Student: The target is a lipocalin-like domain-containing protein from Shewanella.

Target sequence: MTLALLADVEVLDTGSSQVHSPKEKSFSALNSNPFIGSWQLLSGRYLDETGAWSDYQSLHLNAIKVISDSHFSFTTVKETSEQGVNKLEFWAAGTGRYEYNDSQYIEYPTLNSFGAKEGASFAFEYEVKGDKLHTKRVEAGKLKEVEVWRKLD

Starting minibinder: SEEEEIEKRRQRLFKELKPIIAKAVEKGTEEGKSKSEIKAEAQRIRQDFVRENDDPKDQGFALRFKFAPPAYSELIDKIYKEKKKELKKQ

Backbone model:
């Protein structure tokens, strides 16, 4: 019982699948969307109406942002302590579609607590490094907002 | 410049919103609403104000008011305390 098995075994394997996959390129690109995931806010600051920087940590803000392949959703709460008991105060929430390219991540809120009308957009410069997402928002060359998020999943 | 005009407009709108919030806090306190209810109403008022005053030339207008200065929360607390004191005299 010799080689009939061996010959077939060693050969069959073959390039069996040296079939060209002409149009299936790009589907590995589905794994390259760096935004998909659940993100916890680590830090942030924004330029307020008085021209001063306000730090999210000094405001005791906590947030989770969940990003799917097409939509974002975030909730922000303020955490305070009264008589030794932690209390959560609603601060902001927003959901909508997003887009991104090599330089920008753009949110289009629809359901939101901050008064954005349908069609409003908020563009952020971004960098994803490891499990961190850094975003910043610039208006007319001036930095207005900076955030760092850590991936939870 | 265009940026200077946008910033002037934001400052004016901020100054306009503040007394509107203050009046709503006083009214809610007189009506016996809880501080939590009063803050929720202030959020609705701010939300409507932002929506009514949006301007395509001012990208990020709504986000600027999303985290309005901590003074809104402190303003609400201050007015609520003062009004509760007045009502206790009755």
């Amino acid at each position: 019982m010799t080689l009939a098995l061996l010959a077939d075994v060693e050969v069959l394997d073959t390039g069996s699948s040296q079939v060209h996959s002409p149009k299936e390129k790009s589907f590995s690109a589905l794994n390259s969307n760096p935004f998909i995931g659940s993100w916890q806010l680590l830090s942030g600051r924004y330029l307020d109406e008085t021209g001063a920087w306000s730090d999210y940590q000094s405001l005791h803000l906590n947030a989770i942002k969940v990003i799917s392949d097409s939509h974002f959703s975030f909730t922000t709460v303020k955490e305070t302590s009264e008589q030794g008991v932690n209390k959560l105060e609603f601060w902001a929430a927003g959901t909508g579609r997003y887009e991104y390219n090599d330089s920008q991540y753009i949110e289009y809120p629809t359901l939101n607590s901050f008064g954005a009308k349908e069609g409003a957009s908020f563009a952020f410069e971004y960098e994803v490094k490891g499990d961190k997402l850094h975003t910043k928002r610039v208006e007319a060359g001036k930095l207005k907002e900076v955030e760092v998020w850590r991936k939870l999943d | 410049s265009e940026e200077e005009e946008i910033e002037k407009r934001r400052q004016r709108l901020f100054k306009e919103l503040k007394p509107i919030i203050a009046k709503a806090v006083e009214k809610g306190t007189e009506e016996g609403k809880s501080k939590s209810e009063i803050k929720a109403e202030a959020q609705r008022i701010r939300q409507d104000f932002v929506r009514e005053n949006d301007d395509p030339k001012d990208q990020g207008f709504a986000l600027r008011f999303k985290f309005a200065p901590p003074a809104y929360s402190e303003l609400i607390d201050k007015i609520y305390k003062e009004k509760k004191k007045e009502l206790k005299k009755q």

Tutor: Every structure and every effect on binding here is a computer prediction, not a measurement.

Student: Tell me whether the variant with binder mutations E3Q and R46W gains or loses affinity for the target.

Tutor: It is predicted to lose affinity. In the parent sequence, E3 on helix 1 rests against the target's A140 and forms a salt bridge with its K142, a charge pairing that glutamine cannot make. R46, on helix 2, has no consistent partner. The variant cannot be placed reliably on the target, and either mutation could be responsible.

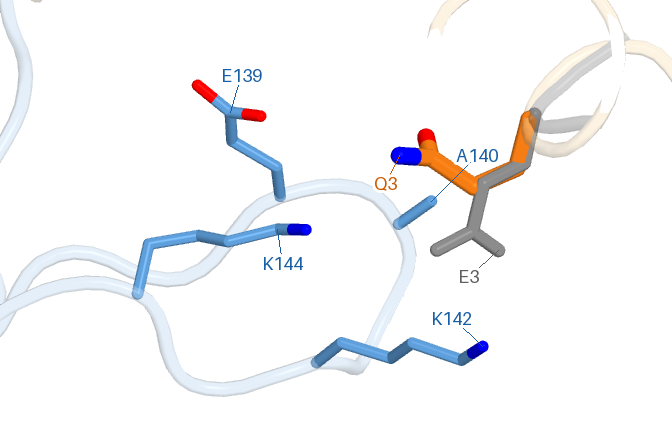
E3Q overlaid on the earlier pose, with the old side chain gray, the new one orange, and target residues E139, A140, K142 and K144 blue. Here and below, any dashes link polar atoms that lie close in one sampled model; a bond that most other predictions lack is treated as absent in the text.

Student: If we swap in F67W, does the binder hold onto the target any differently?

Tutor: Not really; the predicted hold is about the same, so we keep F67. From helix 3, it lies against the target's Y46, Y56, L61, T76 and W91. Tryptophan retains the aromatic partners and adds a backbone hydrogen bond to Y46. The binder's P69 and P70 also reach target W91, while its A62 leaves target F122. Another large ring seems acceptable here.

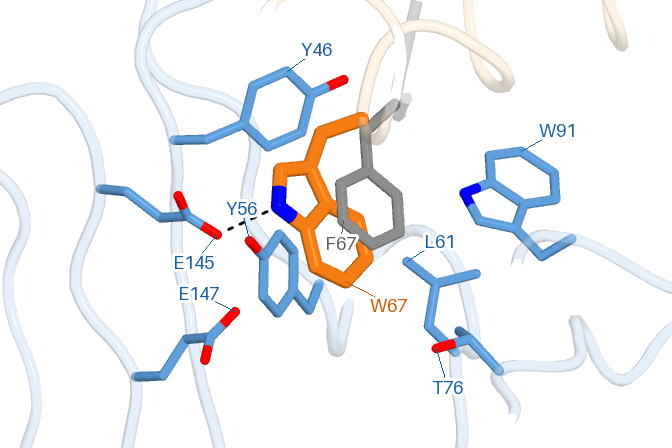
F67W among target residues Y46, Y56, L61, T76 and W91.

Student: Does the L63F and F65L variant show enhanced affinity over the parent sequence?

Tutor: No, its computed affinity is diminished. Both positions are on helix 3, where L63 nestles against the target's F122 and R137 and F65 makes no lasting contact. No dependable binding arrangement emerges for the variant, so I cannot separate a disturbed interface from an effect on the binder's own fold.

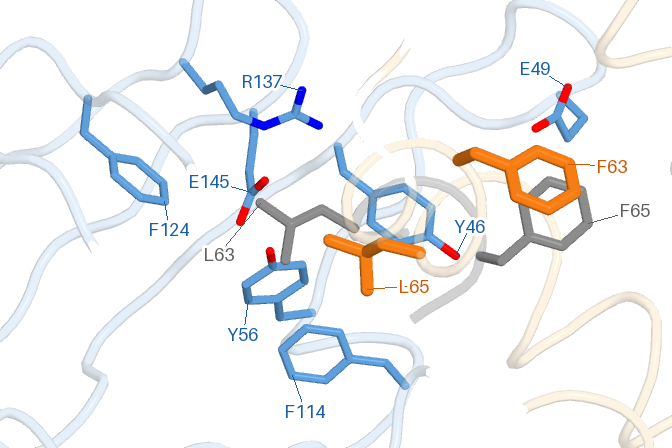
L63F and F65L overlaid on the earlier pose, with target residues including F114, F124 and R137.

Student: Does pairing E7D with K39A gain or lose affinity?

Tutor: It loses affinity in the prediction. E7, on helix 1, only grazes the target's E49 and K144, while K39, on helix 2, forms a salt bridge with target E89. Alanine removes that positive charge, a plausible cost, but the variant's placement is uncertain and the shorter aspartate may contribute too.

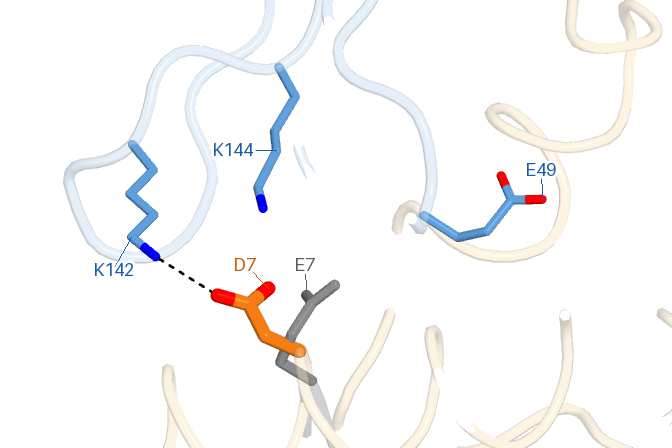
E7D beside target residues E49, K142 and K144.

Student: With L63I alone, does the binder hold on any differently?

Tutor: Yes, it is expected to lose hold. Leucine's contacts with target F122 and R137 give way to a complex too uncertain to interpret. Isoleucine is equally large and similarly greasy, but it branches closer to the backbone and suits helices less well, so shape probably matters here.

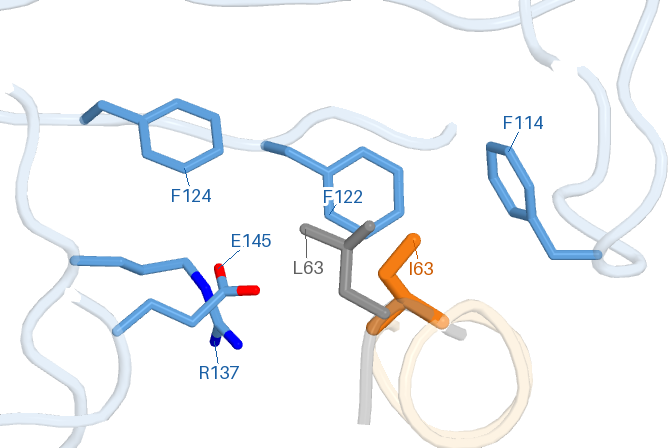
L63I with target residues F114, F122, F124, R137 and E145.

Student: Does P69W show enhanced affinity over the parent sequence?

Tutor: Yes, predicted affinity is greatly enhanced, and this variant becomes the parent sequence. The proline, on helix 3, touches target E49. Tryptophan instead lies against target W91 and hydrogen bonds to target E89. Its broad ring and NH donor seem well matched to an aromatic residue with an acid nearby, and removing proline may also steady the helix.

Other contacts shift too. The binder's K39 now packs against target E89, and its R46 against target F114. Binder F67 trades the target's L61 and T76 for E145, and binder A62 loses target F122.

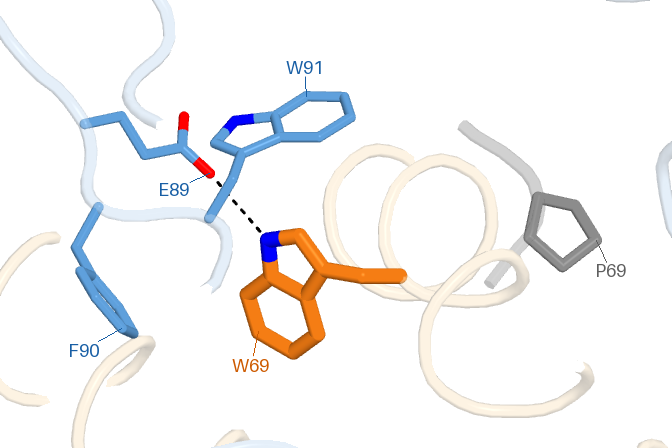
P69W with target residues E89, F90 and W91, the old binder overlaid on the new pose.

Student: Tell me whether the D54Y and F67I variant gains or loses affinity.

Tutor: It loses a great deal of predicted affinity. In the parent sequence, the loop residue D54 leans on target K117, and F67 meets the target's Y46, Y56 and E145. The variant has no trustworthy bound structure. Losing a ring beside those tyrosines could be costly, though this pairing cannot clear D54Y.

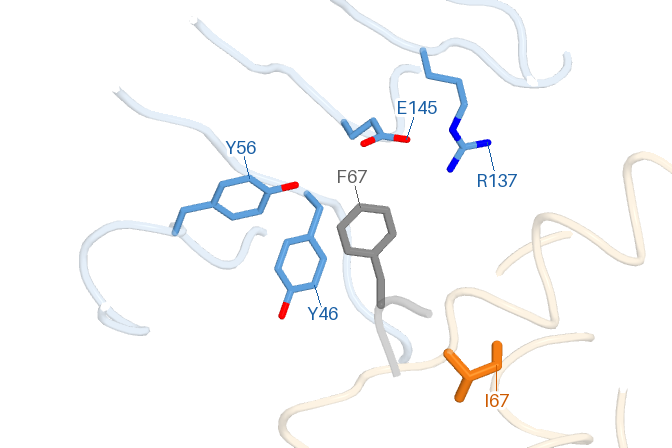
F67I overlaid on the earlier pose, with target residues Y46, Y56, R137 and E145.

Student: If we swap in P70A and S73D, does the hold change?

Tutor: Yes, the modelled hold is far weaker. On helix 3 of the parent sequence, P70 sits against target W91 and S73 hydrogen bonds to target E89. Aspartate would bring a negative charge toward that glutamate, and alanine would offer W91 less surface. Both are inferences, since the variant's position on the target is unresolved.

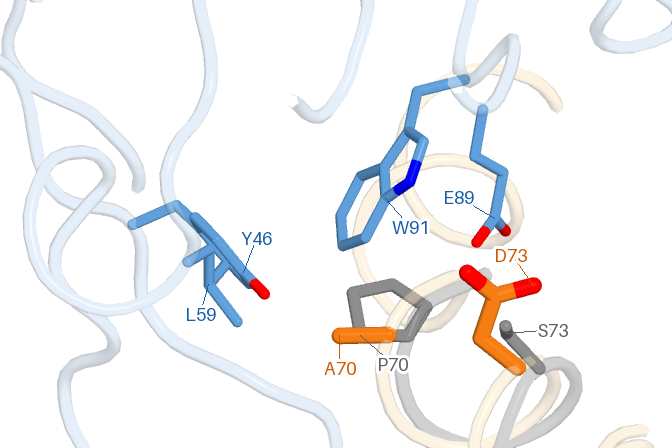
P70A and S73D overlaid on the earlier pose, with target residues Y46, L59, E89 and W91.

Student: Is affinity enhanced by L63F together with S73A?

Tutor: No, it is predicted to be sharply diminished. L63 now contacts the target's F114, F122 and R137, and alanine lacks the hydroxyl that S73 offers target E89. I have no reliable new contacts to compare. Both variants carrying L63F fare poorly, but neither isolates it.

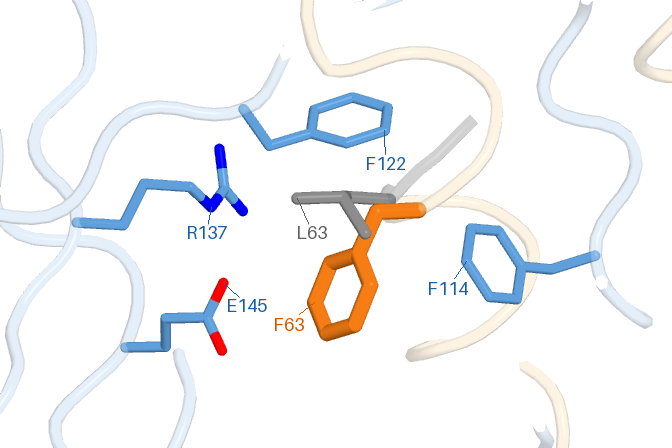
L63F overlaid on the earlier pose, with target residues F114, F122, R137 and E145.

Student: Does F67N by itself gain or lose affinity?

Tutor: It suffers a large predicted loss. Asparagine still touches target Y46 and makes a backbone hydrogen bond to it, but gives up the target's Y56 and E145. The binder's R46 also comes away from target F114. A small polar side chain apparently cannot replace the broad nonpolar face of the ring.

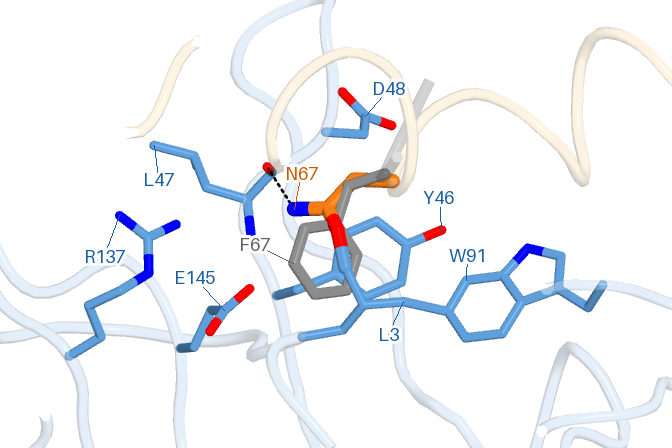
F67N with target residues including Y46, W91, R137 and E145.

Student: If we swap in Q47A and R51Q, does the binder hold on any differently?

Tutor: Yes, it is predicted to hold on better, and both mutations join P69W in the parent sequence. On helix 2, Q47 touches the target's S113 and F114 and hydrogen bonds to the S113 backbone; alanine keeps only F114. Q51 stays against target G115 and K117, as arginine does, but lacks the backbone hydrogen bond to K117.

These contacts don't explain the gain. Alanine's preference for helices might help, as might removing a positive charge near the target's lysine, but neither mutation can take the credit alone.

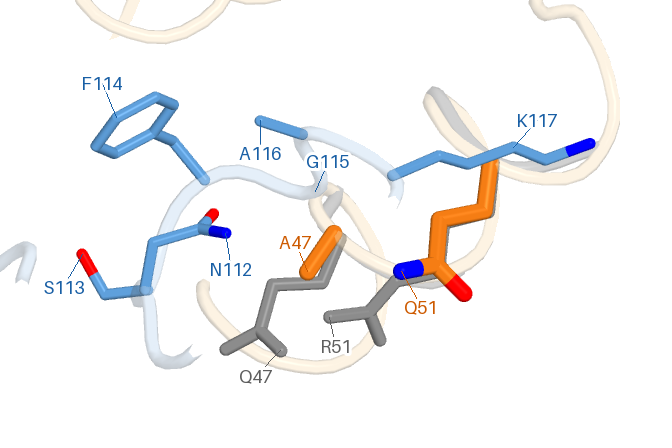
Q47A and R51Q along target residues N112 through K117.

Student: Does the Q11N and Q51H variant show enhanced affinity over that parent sequence?

Tutor: No, computed affinity is comparable, and neither mutation is kept. Q11, on helix 1, hydrogen bonds to the backbone of target E49, which the shorter asparagine scarcely reaches. Histidine preserves the contacts with target G115 and K117, and binder V50 picks up target F114. The Q11 bond seems dispensable, at least in this combination.

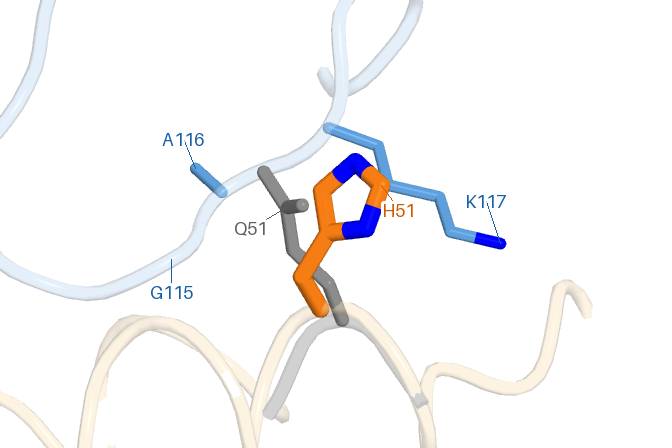
Q51H beside target residues G115, A116 and K117.

Student: Tell me whether A71R gains or loses affinity.

Tutor: Neither; predicted affinity is essentially unchanged, so A71 stays. That alanine, on helix 3, just brushes target E49, whereas arginine lies against it and forms a salt bridge. The attraction may be offset by the cost of shedding water and pinning down a flexible side chain.

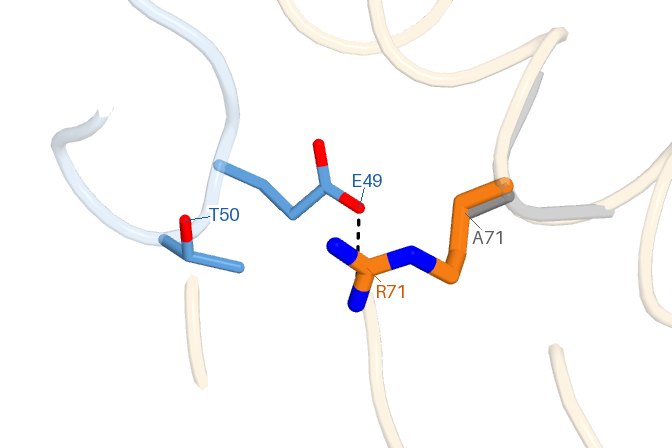
A71R beside target residues E49 and T50.

Student: With L63Y and A68Y swapped in, is the hold any different?

Tutor: Not really; it is modelled as much the same, and the parent sequence stands. Y63 keeps leucine's target partners, F114, F122 and R137, and adds F124 and E145. Further along helix 3, Y68 settles against target E49, which alanine hardly meets. Binder E7 gains a salt bridge to target K144, while binder A47 loses target F114. Binder R64 hydrogen bonds to the backbone of target L47 but approaches the target's positive R137.

Gains and costs may cancel. Position 63 can evidently take a ring in this setting, so bulk alone is a poor explanation for the L63F variants.

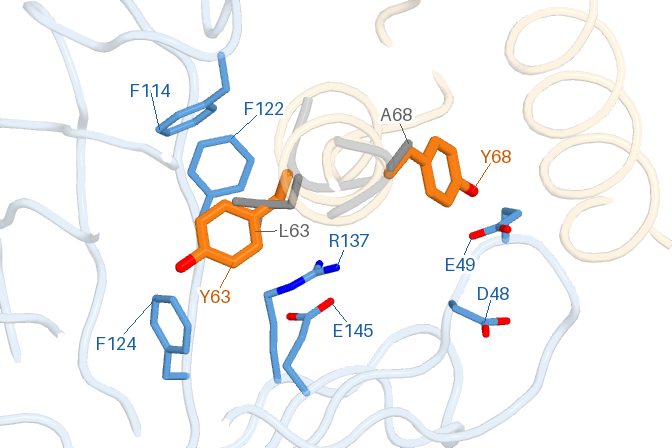
L63Y and A68Y with target residues including E49, F114, F122, F124 and R137.

Student: Does G60A enhance affinity over the parent sequence?

Tutor: No, expected affinity is greatly diminished. G60 sits in a binder loop, only skimming the target's R137 and E139, and the alanine variant finds no convincing placement. Such light contact doesn't account for the loss. Perhaps the loop needs a backbone shape that favors glycine, or there is no room for a methyl group.

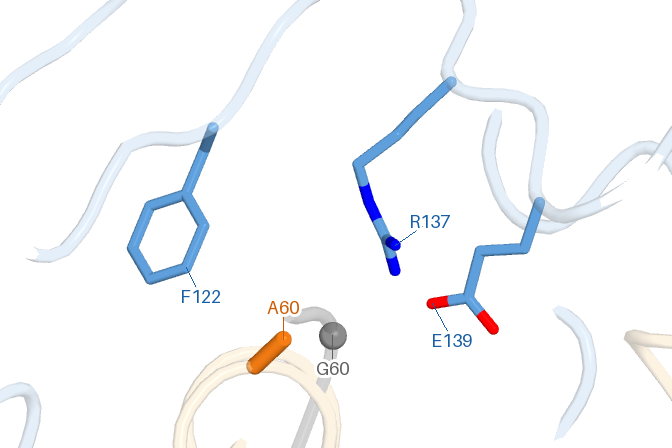
G60A overlaid on the earlier pose, with target residues F122, R137 and E139.

Student: Does the F67A variant gain or lose affinity?

Tutor: It loses heavily in the prediction. Where phenylalanine reaches the target's Y46, Y56 and E145, alanine reaches only Y46. Alanine is nonpolar and comfortable in a helix, so the missing ring surface is the likely cause, as with asparagine.

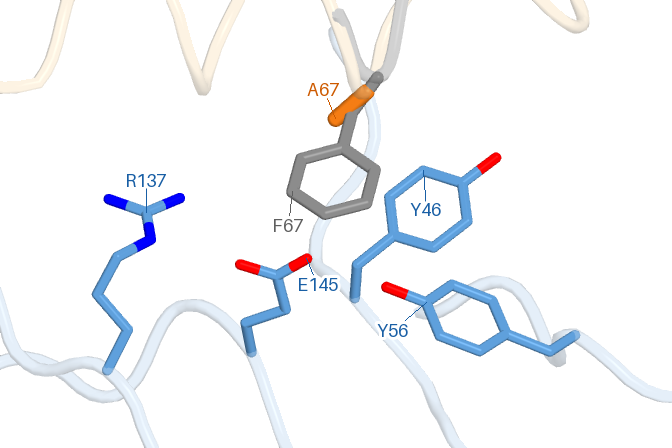
F67A with target residues Y46, Y56, R137 and E145.

Student: If we swap in K66Y and F67L, does the binder hold on differently?

Tutor: Yes, its computed hold is much weaker. On helix 3, tyrosine keeps K66's contacts with target A92 and F114, while leucine retains target Y46 and E145 but misses Y56. Binder R46 also loses its hydrogen bond to the backbone of target S113, and binder L63 leaves target F114. This fits a need for a ring at 67, although K66Y may share the blame.

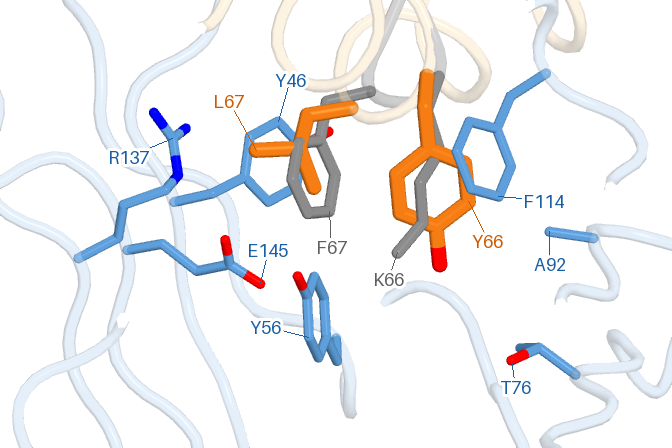
K66Y and F67L with target residues including Y46, Y56, A92, F114 and E145.

Student: Which sequence comes out best overall?

Tutor: The one carrying Q47A, R51Q and P69W, which has a confidently modelled interface and is predicted to bind far better than the start.

Its sequence: SEEEEIEKRRQRLFKELKPIIAKAVEKGTEEGKSKSEIKAEAQRIRADFVQENDDPKDQGFALRFKFAWPAYSELIDKIYKEKKKELKKQ

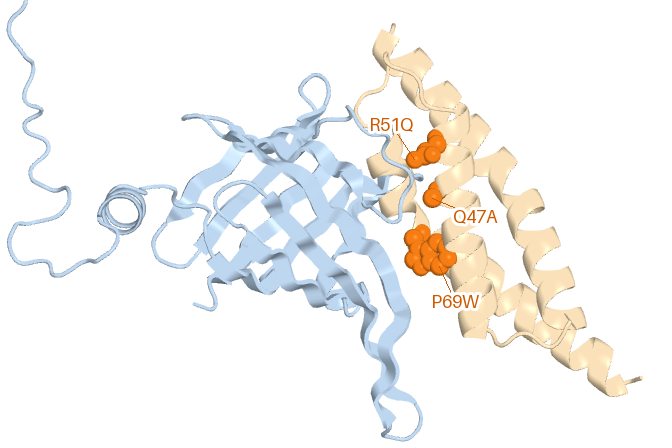
The whole complex, with the target pale blue, the binder pale orange, and the Q47A, R51Q and P69W side chains as orange spheres.

Student: What does this target want from a binder?

Tutor: The predictions favor aromatic side chains on helix 3 meeting the target's own aromatic residues. Tryptophan at binder position 69, against target W91 and hydrogen bonded to E89, brings the largest gain. Position 67 needs a large ring against target Y46 and Y56: phenylalanine, or tryptophan when tried in the starting sequence. Leucine at 63 suits the target's F114, F122 and R137, with tyrosine tolerated alongside A68Y, and position 60 should stay glycine.

On helix 2, the favored pair is A47 with Q51, beside the target loop from F114 to K117. It also seems prudent to keep the binder's K39 and S73 by target E89, and its P70 against target W91, though that evidence comes from paired mutations.

The predictions argue against a small or nonaromatic side chain at 67, isoleucine at 63, alanine at 60 and, more tentatively, an acid facing target E89. Extra contacts around target E49 bring no evident improvement in predicted binding.